User: A lone phenylalanine is the only aromatic residue in a mostly helical site on this DUF1127 domain-containing protein from Paracoccaceae. How does the starting nanobody meet the site?

Target: MRERLQSVFARWRSLKEIEALSERDLSDIGLSRAEVIDFVQMPVDSPRRLAAMAEIFGLTEAELRAEHEAYLDLLRNCGHCGARRACSETLAHADQARPADCGFCPNAAEYAARAALKAQAAR

Starting nanobody: QVQLVESGGGLVQPGRSLRLSCAASGYLSSNYAAAWYRQAPGKQRELVASIFRTGYTLYADSVKGRFTISRDNGKNTVYLQMNSLKPEDTAVYYCNVNGLDYWGQGTQVTVSS

Co-folded model of the target and the binder:
Amino acid sequence: MRERLQSVFARWRSLKEIEALSERDLSDIGLSRAEVIDFVQMPVDSPRRLAAMAEIFGLTEAELRAEHEAYLDLLRNCGHCGARRACSETLAHADQARPADCGFCPNAAEYAARAALKAQAAR
Amino acid sequence: QVQLVESGGGLVQPGRSLRLSCAASGYLSSNYAAAWYRQAPGKQRELVASIFRTGYTLYADSVKGRFTISRDNGKNTVYLQMNSLKPEDTAVYYCNVNGLDYWGQGTQVTVSS
């Protein structure tokens, strides 16, 4: 299910509109003004890339979204990623990719940590 | 290449506290992620705590409420405050930065009555 982040992307498209948001508006979204600017300006496929990369580590999108602030941090890292070419190549062959191949990803350490906890809990 | 030196371990009685430090030297980009792992003899290495690039933290269930990971921005130093120590916390503790496949010698923590 897509949530308020996608609504933010669809709803506020200009810096002028974002600057006009009241503190009540920002509180209702659960984001600071700077965060809204970041999310509107990031590549629109960032959530999809995030989810696909996490699956290489054995994590589901639902697991990541369950912790809202942590999910926003992952999304911010992905949206500012300087390694999109390596990411695209890895995702083109995601069924063959391993966590060890994903060192380019700014979220790789977090995916590895979450996967480790998931594996520990299943034992 | 980054070099990691863990310190602060020791022998303590149950219920006591220890503070571990991890000094990272060498090249690190700003806003690094860090983690503490531990390994008891004959067991697999397990994650204890992580602190992510934005300061968000994650803990293994076995240590939640007792252990706190922190990072000193600008000093490349990561800490683990371990309170209310239990015998099952006995292990060699290792730090890790950015998920790199490099491990120092670790620091021994022994909790015994």
């Amino acid at each position: 299910m897509r949530e308020r982040l996608q609504s933010v992307f669809a709803r506020w498209r200009s810096l002028k509109e974002i600057e006009a948001l009241s503190e009540r508006d920002l509180s209702d979204i659960g984001l600071s003004r700077a965060e809204v600017i970041d999310f509107v300006q990031m590549p629109v496929d960032s959530p999809r890339r995030l989810a696909a990369m996490a699956e290489i580590f054995g994590l589901t999108e639902a697991e990541l979204r369950a912790e809202h602030e942590a999910y926003l941090d992952l999304l911010r890292n992905c949206g500012h990623c300087g390694a999109r070419r390596a990411c695209s190549e890895t995702l083109a062959h995601a069924d063959q990719a391993r966590p060890a191949d994903c060192g380019f990803c700014p979220n790789a350490a977090e995916y590895a940590a979450r996967a480790a906890l998931k594996a520990q809990a299943a034992r | 290449q980054v070099q990691l030196v863990e310190s602060g371990g020791g022998l303590v009685q149950p219920g006591r506290s220890l503070r571990l430090s991890c000094a990272a030297s060498g090249y690190l980009s700003s806003n690094y992620a860090a983690a503490w792992y531990r390994q008891a003899p004959g067991k697999q290495r397990e994650l204890v705590a992580s602190i992510f690039r934005t300061g968000y933290t994650l803990y293994a269930d076995s240590v939640k409420g007792r252990f706190t990971i922190s990072r000193d921005n600008g000093k490349n130093t990561v800490y683990l405050q371990m309170n209310s120590l239990k015998p099952e916390d006995t292990a060699v503790y290792y730090c890790n930065v950015n998920g790199l496949d490099y491990w120092g010698q670790g620091t021994q923590v022994t909790v015994s009555s």

Advisor: All structures and binding outcomes here are computed, and none is measured. Numbering is sequential along each chain, with no antibody scheme.

In the binder's CDR2 loop, F52 rests on target E110 and A113, and L58 on target R114 and L117. Binder T54 hydrogen-bonds to target D73, while binder Y56 bonds to target E67 and lies against A70. The binder's framework adds Q44, bonded to target R123, and E46 and L47, which together cover target A113, L117 and Q120. Each variant is compared with the template, the best design so far.

User: Can the binder replacements F52Y, T54I and Y59G together be regarded as beneficial?

Advisor: No, they are predicted to be highly detrimental. Isoleucine lacks the hydroxyl that T54 offers target D73, and glycine may loosen the backbone. The variant cannot be placed reliably on the target, however, so no single cause emerges.

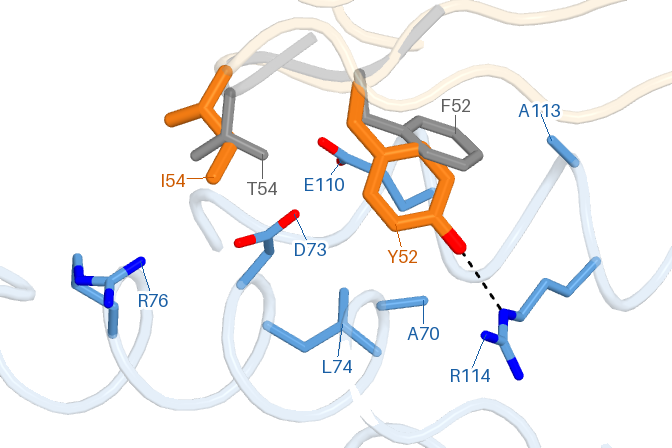
Binder F52Y and T54I near target D73, E110 and A113, with old side chains gray, new ones orange and target residues blue. Each close-up shows one of several predicted models, with close polar atoms joined by dashes; the text counts only contacts that most of the models share.

User: Is F52Y with G55D and L100N a stronger binder, a weaker one, or no change?

Advisor: A much weaker binder, by prediction. Binder Y52 keeps target E110 but trades A113 for A70 and L74, and binder R53 gains a hydrogen bond to the backbone of target P106. Binder positions 55 and 100 make no lasting contact before or after. Both variants so far share F52Y, which makes it a suspect, though neither isolates it.

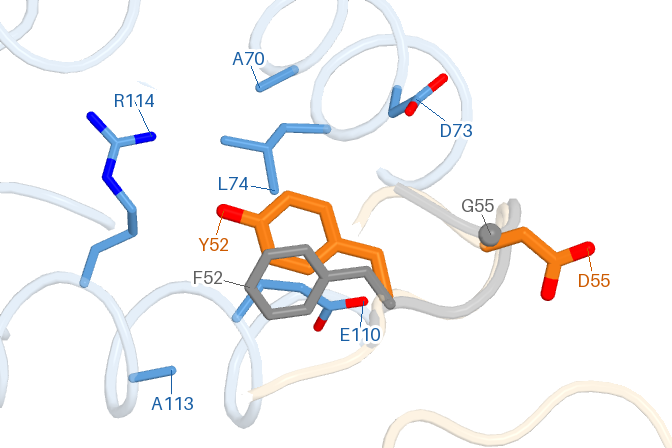
Binder F52Y and G55D, with target A70, L74, E110 and A113.

User: What happens to binding with A33Y, Y56F and L58V?

Advisor: It is predicted to fall sharply, with no dependable bound arrangement. Y56F removes the hydroxyl that bonds to target E67, L58V shortens the side chain lying on target R114 and L117, and A33Y adds bulk near target A109. Any of these could contribute.

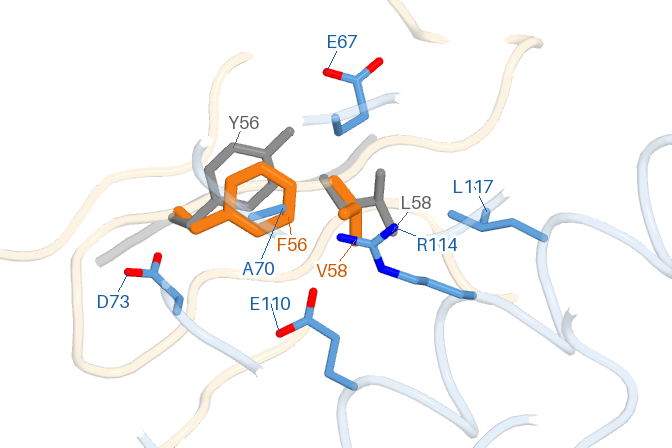
Binder Y56F and L58V, with target E67, A70, R114 and L117.

User: With F52S, would the binder hold on more firmly?

Advisor: Yes, more firmly in the prediction, and this becomes the template. Serine gives up the ring's packing on target E110 and A113 and only grazes E110, while binder R53 settles against target P106. A small residue here may let the loop sit better.

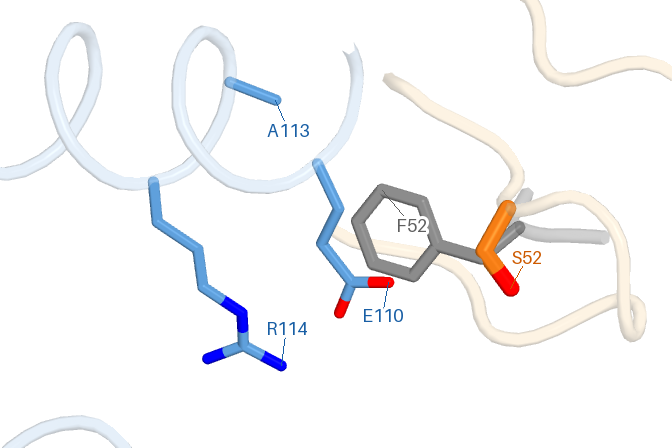
Binder F52S beside target E110, A113 and R114.

User: Does G99W benefit engagement of the target?

Advisor: Yes, it is predicted to be beneficial, and it joins F52S in the template. Glycine in this CDR3 position hardly reaches target A109. Tryptophan lies against target F57, A108, A109 and A112 and hydrogen-bonds to the backbone of target P99. The short alanines probably leave room for its broad ring to bury nonpolar surface, while the ring's NH can serve as a donor.

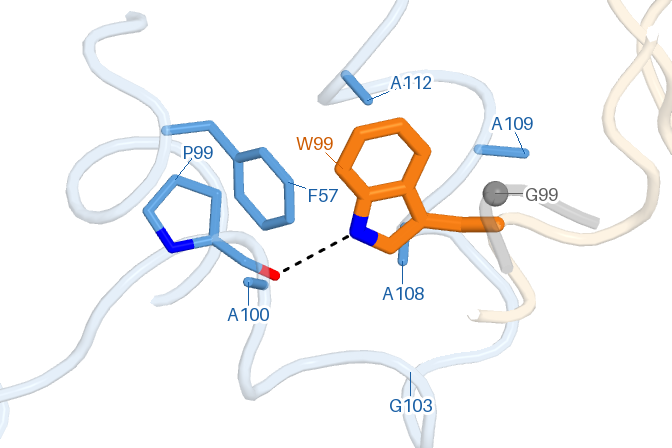
Binder G99W among target F57, P99, A108, A109 and A112.

User: Where does S50V belong: stronger, weaker or unchanged?

Advisor: Far weaker, as modelled. Serine just brushes target A113, and the valine variant has no reliable placement, so contacts cannot explain the loss. Branching so close to the backbone may fit poorly here.

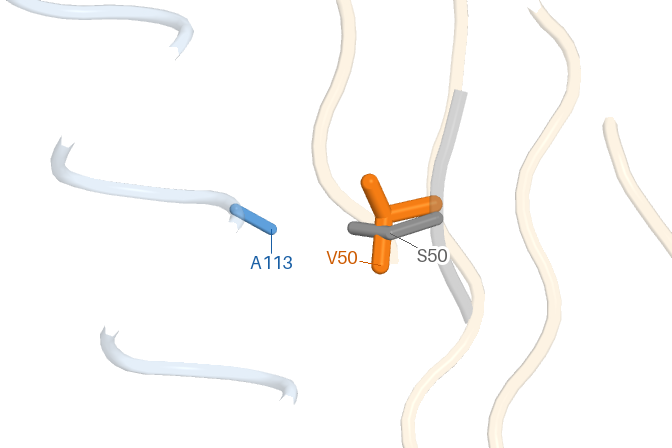
Binder S50V beside target A113.

User: What does T54G do to binding?

Advisor: It is expected to stay put, so the template keeps threonine. Glycine loses the hydrogen bond and packing with target D73, but binder S52 picks up a bond to that aspartate, which may compensate.

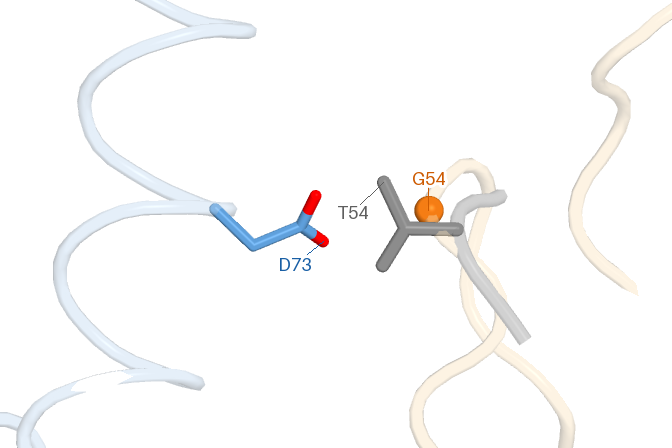
Binder T54G beside target D73.

User: Would D101E give a firmer hold?

Advisor: No, the predicted hold is about as firm as before. Neither acid makes sustained contact with the target from this CDR3 position, so the extra length apparently has nothing to reach.

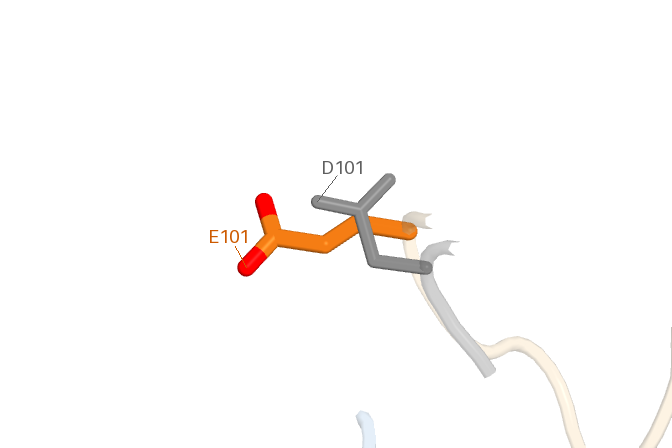
Binder D101E, with no target residue close enough to draw.

User: Can S50M, T54G and Y56R together be counted as beneficial?

Advisor: Yes, the prediction improves, and all three enter the template. Binder M50 lies against target E110 and A113, where serine only skimmed A113. Binder R56 gives up tyrosine's bond to target E67, but rests on A70 and D73 and forms salt bridges with D73 and E110, despite the nearby positive charge of target R114. Binder G54 loses threonine's contact with target D73.

The new packing and charge pairing are both plausible causes. T54G alone makes little difference, but the shares of the three cannot be separated.

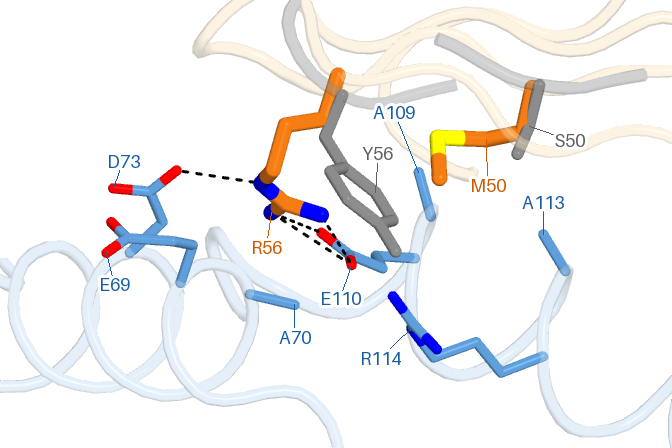
Binder Y56R and S50M, with target A70, D73, E110, A113 and R114.

User: How would you sort R56E: stronger, weaker or no change?

Advisor: Much weaker in the prediction, with no trustworthy bound structure. Glutamate puts a negative charge where arginine paired with target D73 and E110, probably turning attraction into repulsion. Made alone, this replacement supports the importance of charge at binder position 56.

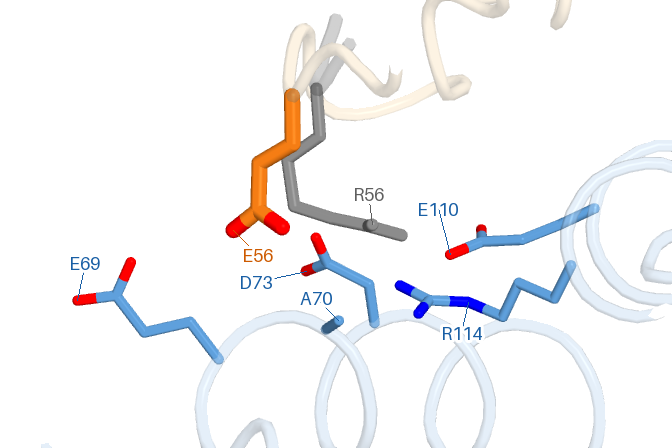
Binder R56E near target D73, E110 and R114.

User: What happens in the variant with S52D, R53H and Y59L?

Advisor: Predicted binding drops steeply. Binder D52 forms a salt bridge with target R114 but sits near the acidic D73 and E110. Binder R56 shifts toward target E69 and away from R114, losing its E110 bridge and its packing on D73. Binder H53 keeps the backbone bond to target P106 but now packs and bonds with N77, while binder position 59 still only grazes target L117. Disturbed charge pairing is a reasonable, unisolated explanation.

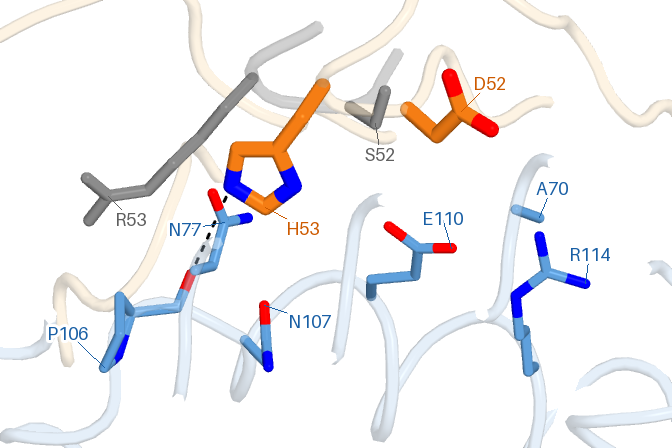
Binder R53H and S52D, with target N77, P106, E110 and R114.

User: Would the binder grip more firmly with A33G?

Advisor: No, about as firmly, by prediction, so alanine stays. Glycine lightly touches target P106 as well as A109, and binder N98 gains backbone bonds to target G103 and C105. Meanwhile binder R53 loses its packing on target P106, and binder W99 loses its packing on target F57 and its bond to target P99. These shifts may cancel out.

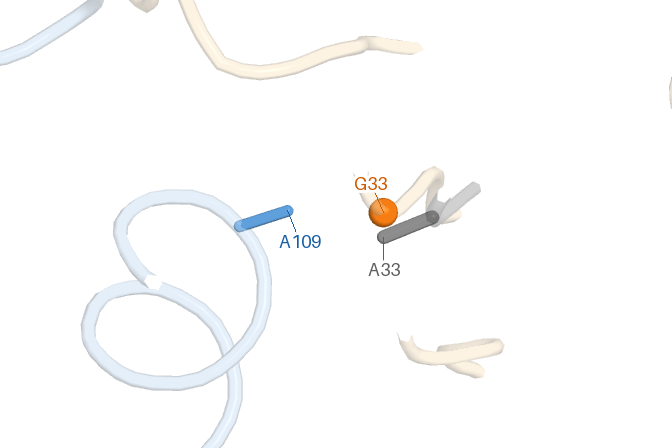
Binder A33G beside target A109.

User: Is Y59H beneficial?

Advisor: No, it is predicted to be inconsequential. Histidine, like tyrosine, makes only glancing contact with target L117, so the smaller ring changes little at the interface.

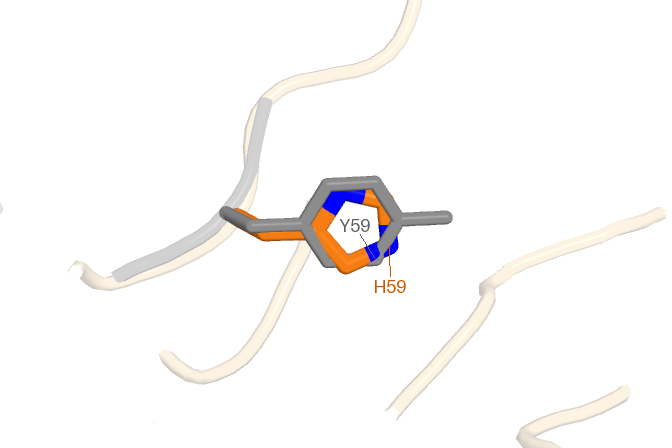
Binder Y59H, with no target residue near enough to show.

User: Does Y59N come out stronger, weaker or unchanged?

Advisor: Essentially unchanged, as computed. A small amide brushes target L117 much as tyrosine does, suggesting that no ring is needed here.

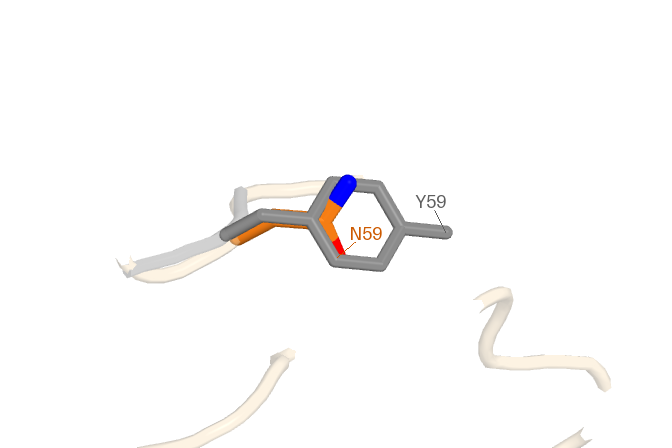
Binder Y59N, with no target residue in drawing range.

User: What becomes of binding with R53H, L58E and N98F?

Advisor: It is expected to go down a long way. Binder H53 again trades packing on target P106 for contact with N77. Binder E58 gains a salt bridge to target R114 but loses leucine's packing on R114 and L117. Binder F98 loses asparagine's faint contact with target G103 and A109, and binder W99 loses its bond to target P99. The new polar contacts seem not to repay these losses, though no one replacement can be blamed.

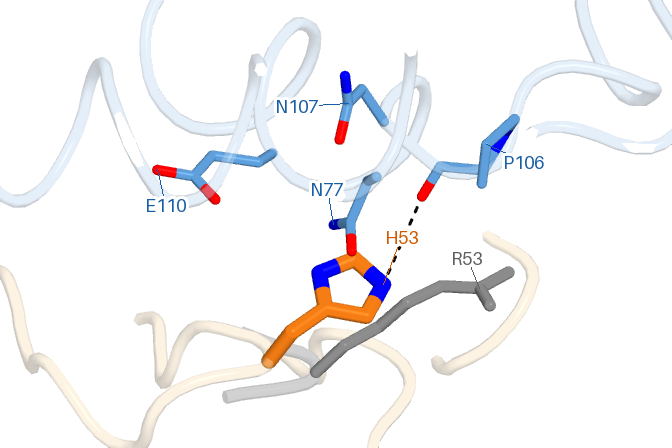
Binder R53H near target N77, P106, N107 and E110.

User: Would Y59F make the hold firmer?

Advisor: No, the modelled hold is much as before. The ring scarcely meets target L117 with or without its hydroxyl.

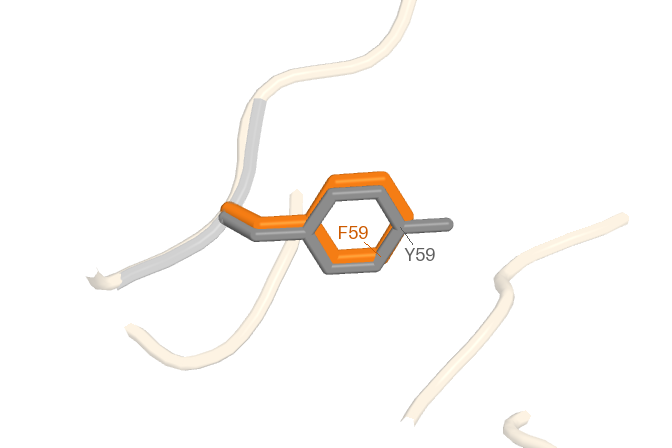
Binder Y59F, with no target residue close enough to appear.

User: Can Y59D be regarded as helpful?

Advisor: No, its predicted effect is negligible. Aspartate keeps the same marginal contact with target L117, so even a charge seems tolerated at this edge of the interface.

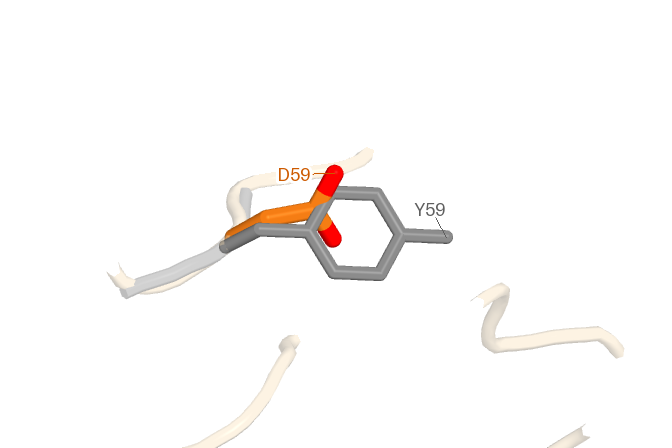
Binder Y59D, with no target residue near enough to draw.

User: Which bin takes L58M: stronger, weaker or no change?

Advisor: No real change in predicted binding, so leucine stays. Methionine keeps the packing on target R114 and L117 and extends to E110 and A113. The wider contact brings no clear gain, perhaps because a more flexible chain costs more to hold still.

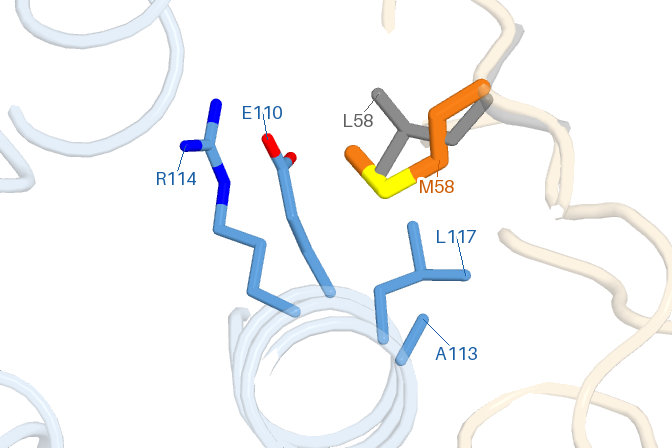
Binder L58M against target E110, A113, R114 and L117.

User: Which design is best overall?

Advisor: The one carrying S50M, F52S, T54G, Y56R and G99W. It is predicted to bind far better than the start, and its interface is modelled with confidence.

Final nanobody: QVQLVESGGGLVQPGRSLRLSCAASGYLSSNYAAAWYRQAPGKQRELVAMISRGGRTLYADSVKGRFTISRDNGKNTVYLQMNSLKPEDTAVYYCNVNWLDYWGQGTQVTVSS

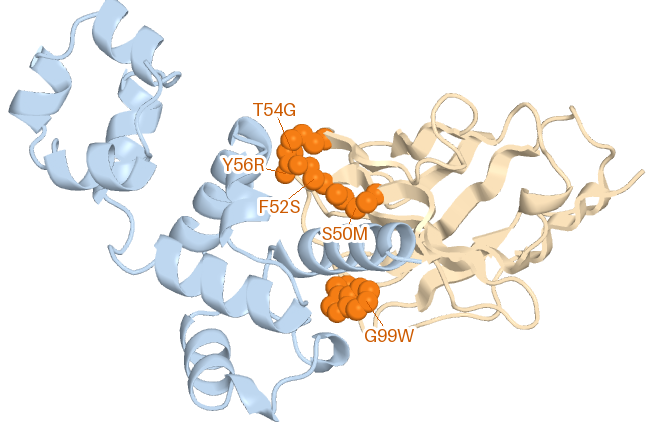
The whole final complex, with the target pale blue, the binder pale orange and side chains that differ from the start as orange spheres.

User: What does this target want from a binder?

Advisor: The predictions favor a large aromatic at binder position 99, where tryptophan covers target F57 and the neighboring alanines, and a small, neutral serine at binder position 52. Each helps as a single replacement. They also favor arginine at binder position 56, between target D73 and E110, together with a long, unbranched methionine at binder position 50, although that gain comes as a set with T54G.

The best design also keeps binder R53 on target P106, a nonpolar binder residue 58 on target R114 and L117, where leucine or methionine serves, and the untested framework contacts of binder Q44, E46 and L47. Binder position 59 accepts varied side chains, and A33G, T54G and D101E each matter little alone.

The predictions argue against glutamate at binder position 56 and valine at 50. Tyrosine or aspartate at binder position 52, histidine at 53, and valine or glutamate at 58 also look unfavorable, with less certainty because they appear only alongside other replacements.